The target is a PaaI family thioesterase from an Anaerolineae bacterium.

Target sequence: MTHQPIPQMTIEALNAACKNTAMEVMGIEAIAIDDEQIELHMPITNAARQPMGLMHGGINMLLAETAASMHSAYLADMTKEAPVGIEINGSHLRSARDGTVKTVGRVLRRTRSLVFHQVDIYHMESGQLLCSARVTNFFKPLPGTNSADG

Starting nanobody, numbered sequentially along the chain: QVQLVESGGGLVQPGGSLRLSCAASGFTFSIAIMAWFRQAPGKEREGVSWLLIGFGLTTYVDSVKDRFTISRHNANNTVYLQMNMLKPEDTAIYYCAAIVYRERGGLAEIEAYWGQGTQVTVSS

Here is the predicted structure of the unmutated complex.
Amino acid sequence: MTHQPIPQMTIEALNAACKNTAMEVMGIEAIAIDDEQIELHMPITNAARQPMGLMHGGINMLLAETAASMHSAYLADMTKEAPVGIEINGSHLRSARDGTVKTVGRVLRRTRSLVFHQVDIYHMESGQLLCSARVTNFFKPLPGTNSADG
Amino acid sequence: QVQLVESGGGLVQPGGSLRLSCAASGFTFSIAIMAWFRQAPGKEREGVSWLLIGFGLTTYVDSVKDRFTISRHNANNTVYLQMNMLKPEDTAIYYCAAIVYRERGGLAEIEAYWGQGTQVTVSS
């Protein structure tokens, strides 16, 4: 029986990958992950605010993209494929000014080459839903797994 | 220009150790996937070990797990493969590989680059 190597994607690995990225600047932290979903937390600081002092609606899309991309990396065999975000859409339902947001990305469907996530973003202190989004990732094959073209 | 230069191969007795080195240049090392592959006589090239640098993760094919260790030098773009408890079955040409993103026309593409290989021979 051959065992294919699959990288052990842990919360620690996901958070380490945030160093020197937009996720670090925003304070985005992965909290929990399994085969069905991922949870992120982010404090609302001035880095996330638009000129009227509310959390910028675009931050909801950043959070949704981040959750789906991280969960796709968890689902992938990163020795053979890399997830690439190819579509995102969402509805901004409520605004928040302060506190912490919780982002929950859940798998809607996975095919051989695609994964679709529903991503919901909540204001933790009030429990209210701020944004509902859908994100699609494509698992792009990495070159050279059986290649002799090197 | 991407360059991968392997070194450290040689002849060793069963149970011995070797450390392979791969000096890498021409790409952003901190987010690359670095890997070691090997090709034994009459066999297809197979993956041995991977270092997903951006994630700080390593993984190994089962046949070398607990005997081989992939690592990197923090101060330079060098990846190592420490091979312990070597067996005749480990005899192969070992290749360093880099899986990287390259920009093409404003878009990022994933490409693989290969070194020339270094021979490891385990013989009693």
């Amino acid at each position: 029986m051959t065992h294919q190597p699959i990288p052990q994607m842990t919360i620690e690995a996901l958070n380490a990958a945030c160093k020197n990225t937009a996720m670090e600047v925003m304070g985005i932290e992965a909290i929990a992950i399994d085969d069905e979903q991922i949870e992120l937390h982010m404090p609302i600081t001035n880095a996330a605010r638009q000129p009227m002092g509310l959390m910028h609606g675009g931050i909801n899309m950043l959070l949704a993209e981040t959750a789906a991309s991280m969960h796709s990396a968890y689902l992938a065999d990163m020795t053979k494929e890399a997830p690439v975000g190819i579509e995102i859409n969402g509805s901004h339902l409520r605004s928040a000014r302060d506190g912490t947001v919780k982002t929950v990305g859940r798998v809607l469907r996975r095919t051989r080459s695609l994964v679709f996530h529903q991503v919901d973003i909540y204001h933790m202190e009030s429990g209210q839903l701020l944004c509902s989004a859908r994100v699609t990732n494509f698992f792009k094959p990495l070159p050279g797994t059986n290649s002799a073209d090197g | 220009q991407v360059q991968l230069v392997e070194s450290g191969g040689g002849l060793v007795q069963p149970g011995g150790s070797l450390r392979l080195s791969c000096a890498a240049s021409g790409f952003t090392f901190s987010i690359a996937i670095m890997a070691w592959f090997r090709q034994a006589p009459g066999k297809e090239r197979e993956g041995v070990s991977w270092l997903l640098i951006g994630f700080g993760l390593t993984t190994y094919v089962d046949s070398v797990k607990d005997r081989f260790t992939i690592s990197r030098h923090n101060a330079n773009n060098t990846v190592y493969l420490q091979m312990n408890m070597l067996k005749p079955e480990d005899t192969a040409i070992y290749y360093c590989a880099a899986i990287v993103y390259r920009e093409r026309g404003g878009l990022a593409e994933i490409e693989a680059y290969w070194g020339q290989g270094t021979q490891v021979t385990v013989s009693s």

All structures and outcomes here were computed by a model, and none has been tested experimentally.

The first candidate combined L57->Q in the binder's CDR2 with Y101->R in CDR3, and the predicted effect was negative. L57 had rested against target M9 and A13, while Y101 only grazed target A82. The model could not place the mutant reliably. A polar glutamine may suit that nonpolar patch poorly, but the new arginine could also be responsible.

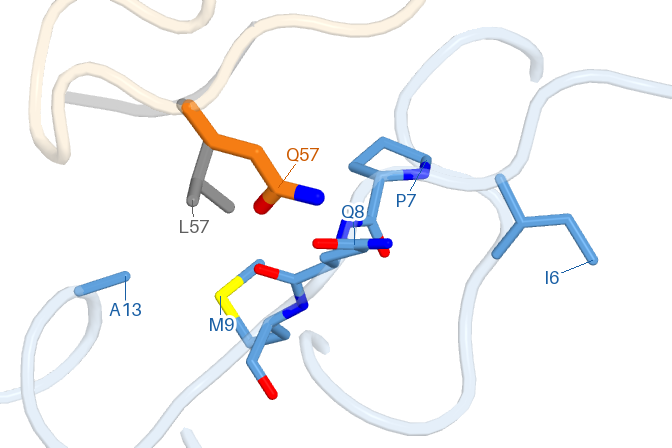
L57->Q laid onto the earlier design's pose near target P7, M9 and A13, with the old side chain gray, the new one orange and target residues blue. In every panel, a dashed line is a polar contact in that particular model; the description keeps to bonds found in a majority of the models.

E111->Y in CDR3 was computed to be favorable and was kept. Both side chains merely brushed target P143, so the local contacts do not explain the gain. Elsewhere, binder F55 added contacts with target L14 and A73, and framework E44 formed a hydrogen bond to target N146.

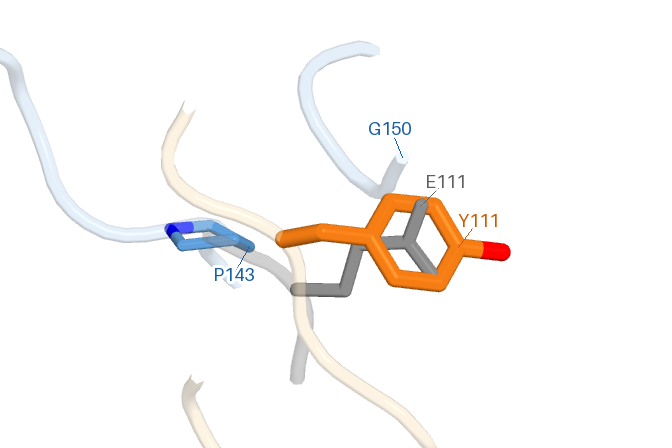
E111->Y with target P143 and G150.

Making F55->I and L57->V in CDR2 together with A112->L in CDR3 brought a large predicted loss. F55 had lain against target M9, A13, L14, A17 and A73, with L57 beside it on M9 and A13, while A112 met target P143. No dependable pose remained. All the replacements were hydrophobic, which suggests that size and shape also matter.

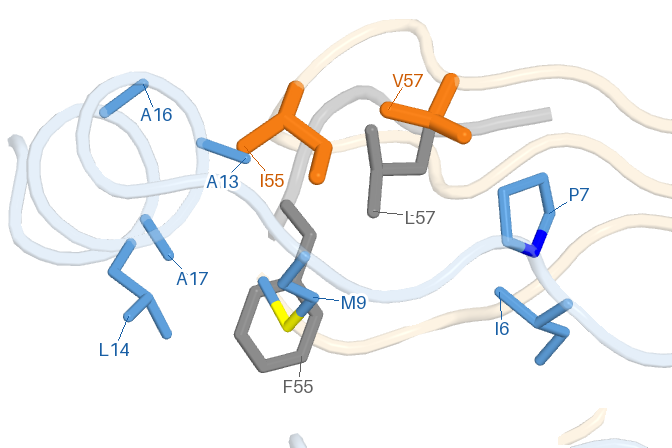
F55->I and L57->V with target residues including M9, A13, L14 and A17.

The candidate with T59->Y in CDR2 and E109->D in CDR3 was more likely to bind, by the model, and became the best design so far. T59 had only skimmed target P7 and T79, whereas the larger tyrosine settled against T79. The shorter aspartate preserved the salt bridge to target K140 and also lay against that lysine. Binder E44 lost its hydrogen bond to target N146.

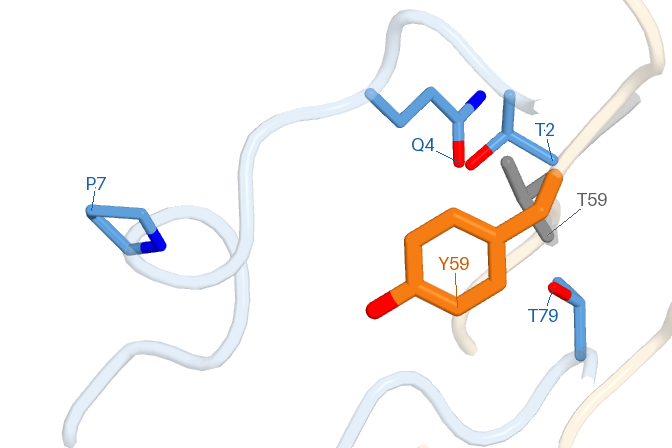
T59->Y with target T2, Q4, P7 and T79.

On its own, F55->L was computed to be strongly unfavorable. The phenylalanine had joined target M9 to the helical residues A13, L14, A17 and A73, and with leucine the model found no convincing complex. This patch probably needs the reach and flat face of a ring, which a smaller, branched side chain cannot supply.

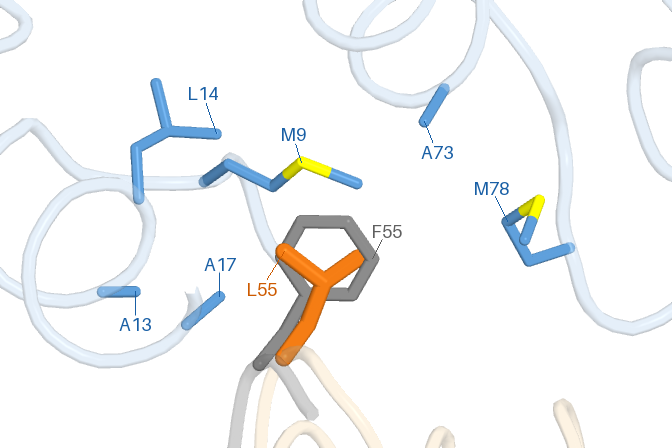
F55->L with target M9, A13, L14, A17, A73 and M78.

Pairing T58->N in CDR2 with D109->Q produced a large predicted loss. Neither residue at binder position 58 held a lasting contact with the target. At 109, the salt bridge to target K140 gave way to a neutral hydrogen bond, and binder F55 also lost touch with target A73. The missing charge is the likeliest cause, though an indirect effect of N58 cannot be excluded.

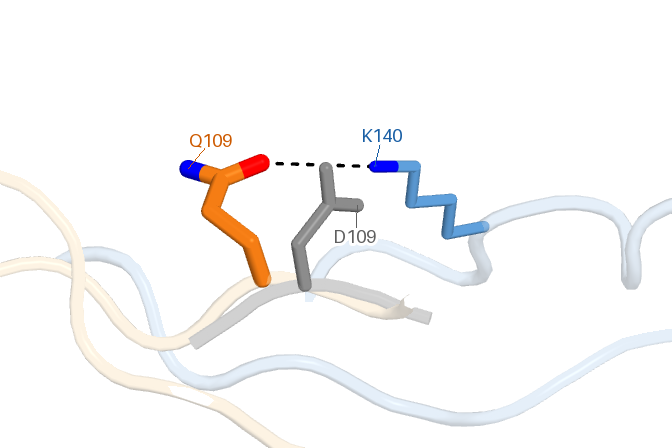
D109->Q with target K140.

For the CDR3 mutations A108->V, I110->V and A112->I, the predicted effect was negative. V108 sat more firmly on target V84, but V110 gave up V84 and P143 while retaining A82 and K140. I112 met target P143 as alanine had. Binder Y101 gained contact with target A82, while binder G54 lost its backbone hydrogen bond to target A17. No single mutation could be blamed.

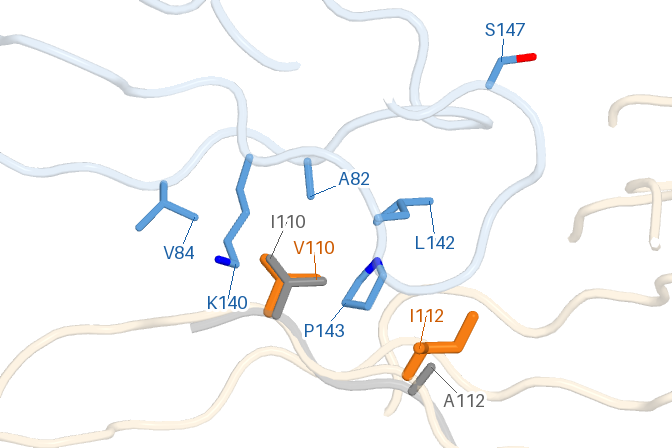
I110->V and A112->I with target residues including A82, V84, K140 and P143.

L52->F and G54->A in CDR2 gave a predicted gain, and both were carried forward. The phenylalanine kept leucine's contact with target M78 and also reached P7. A54 lightly touched target A13, A16 and A17, without glycine's backbone hydrogen bond. Binder F55 traded target L14 and A73 for M78, L57 picked up target P7, and I110 left target P143. Fuller packing around P7 and M78 may have outweighed the losses.

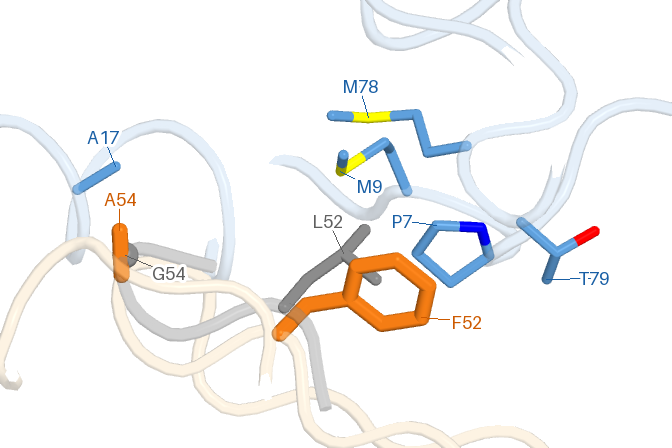
L52->F and G54->A with target P7, M9, A17, M78 and T79.

With A54->F and Y59->F, the nanobody was much less likely to bind, by the model, and its position became uncertain. A54 had sat close to the target helix at A13, A16 and A17, where a ring might not fit. Y59 had leaned on target I6 and T79, and the mutation removed only its hydroxyl. Crowding at 54 is plausible, but the two effects were not separated.

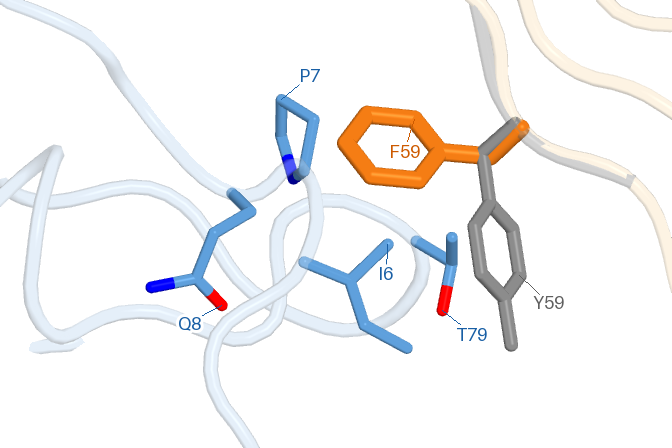
Y59->F laid onto the earlier design's pose near target I6, P7, Q8 and T79.

The combination of F52->H and D109->L was computed to be strongly unfavorable. F52 had spanned target P7 and M78, and D109 had paired with target K140. The mutant could not be placed with any certainty. It put a polar ring on a nonpolar surface and a hydrocarbon in place of a charge partner, and either could account for the result.

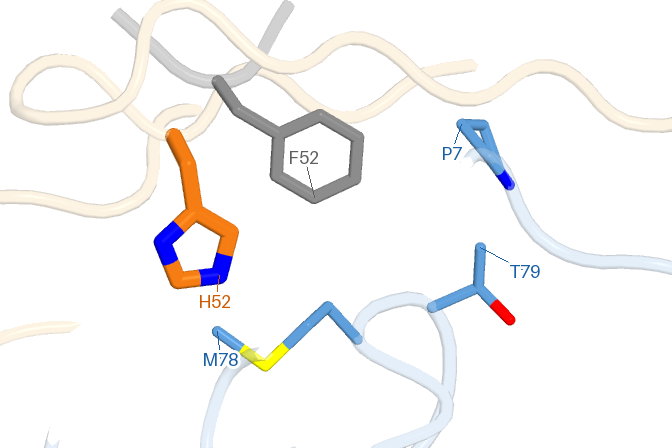
F52->H with target P7, M78 and T79.

The reversion Y111->E was computed to be roughly neutral, so the best design so far kept its tyrosine. Only a faint contact with target P143 disappeared. The earlier benefit of Y111 therefore seems to have depended on the rest of the sequence.

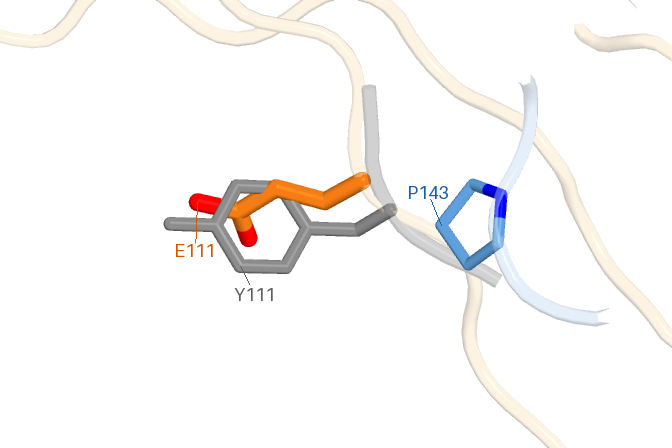
Y111->E with target P143.

The predicted effect of E103->A and A112->V, both in CDR3, was positive, and the pair was adopted. Position 103 had no persistent target contact before or after. V112 stayed against target P143, while binder I110 lost target L142. Valine offers a little more nonpolar surface to the proline, but the contacts do not clearly explain the gain.

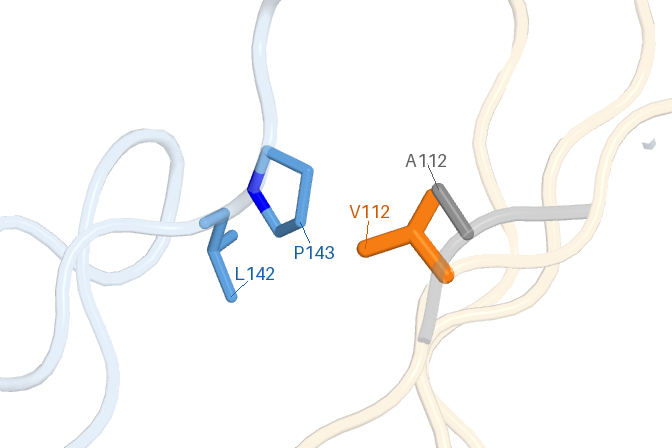
A112->V with target L142 and P143.

Reverting Y59->T alone caused a large predicted loss. The tyrosine had touched both target I6 and T79, which belong to separate loops, while threonine reached only P7. This isolated the value of Y59, probably as a side chain long enough to bridge those loops.

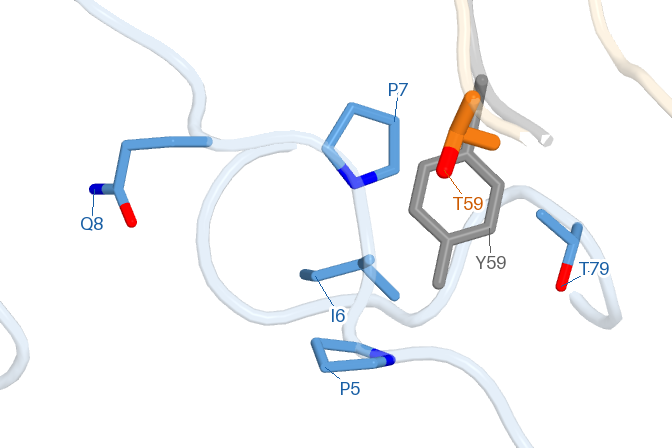
Y59->T with target P5, I6, P7, Q8 and T79.

F55->G left the binder far less likely to bind, by the model. Removing the side chain took away the contacts with target M9, A13, L14, A17 and M78, and no reliable pose was found. As with leucine, the result pointed to the ring as an anchor, although glycine may also have loosened the loop.

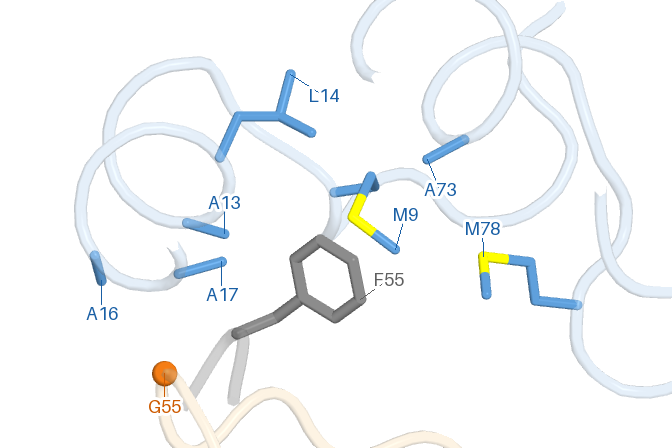
F55->G laid onto the earlier design's pose near target M9, A13, L14, A17 and M78.

F29->I and I33->T in CDR1, together with I110->V, yielded a predicted gain and were kept. Position 29 stayed out of the interface, and T33 dropped a slight contact with target M78. V110 preserved the contacts with target A82 and K140 and added a backbone hydrogen bond to K140. That bond may have helped, but I110->V had also appeared in an unfavorable combination, so its own contribution remained uncertain.

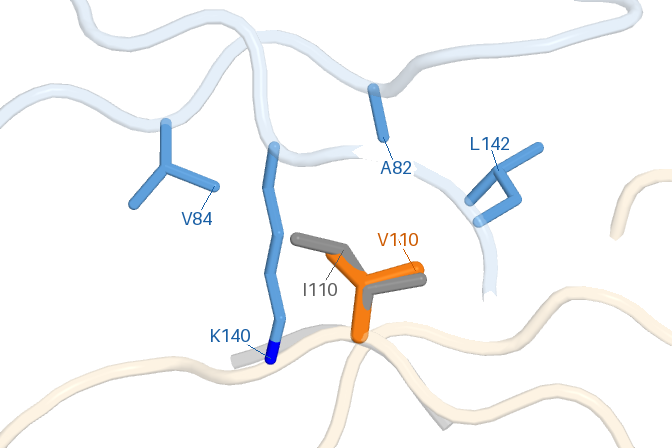
I110->V with target A82, V84, K140 and L142.

This candidate was the best overall, with a confidently modelled interface and a large predicted gain over the start. It carried F29->I, I33->T, L52->F, G54->A, T59->Y, E103->A, E109->D, I110->V, E111->Y and A112->V.

Final sequence: QVQLVESGGGLVQPGGSLRLSCAASGFTISIATMAWFRQAPGKEREGVSWLFIAFGLTYYVDSVKDRFTISRHNANNTVYLQMNMLKPEDTAIYYCAAIVYRARGGLADVYVYWGQGTQVTVSS

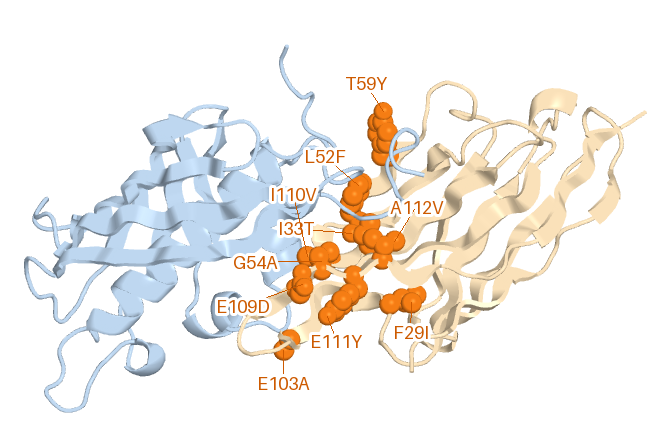
The whole final complex, with the target pale blue, the binder pale orange and side chains that differ from the start as orange spheres.

Against this target, the predictions favor a hydrophobic, largely aromatic CDR2. The best-supported choices are phenylalanine at binder position 55, against target M9, A13, A17 and M78, and tyrosine at 59, across target I6 and T79. Around them, binder W50 covered target T79, F52 covered P7 and M78, and L57 covered P7, M9 and A13. A small residue appears to suit 54, where alanine made the backbone hydrogen bond to target A17 in the final model.

In CDR3, the predictions favor an acid at 109 to pair with target K140, and modest nonpolar side chains nearby: V110 on target A82 and K140, I99 on L142, and V112 on L142, P143 and T145. Binder Y101 lay against target A82 and hydrogen-bonded to the backbone of P83. Framework F37, E44 and W114 met the target's tail between G144 and A148. Position 111 accepted either tyrosine or glutamate in the later design.

The clearest things to avoid are smaller replacements for F55 and threonine at 59. Polar residues at 52 or 57, bulk at 54, leucine or isoleucine at 112 and loss of the charge at 109 were also predicted to be unfavorable, though only in combination with other mutations.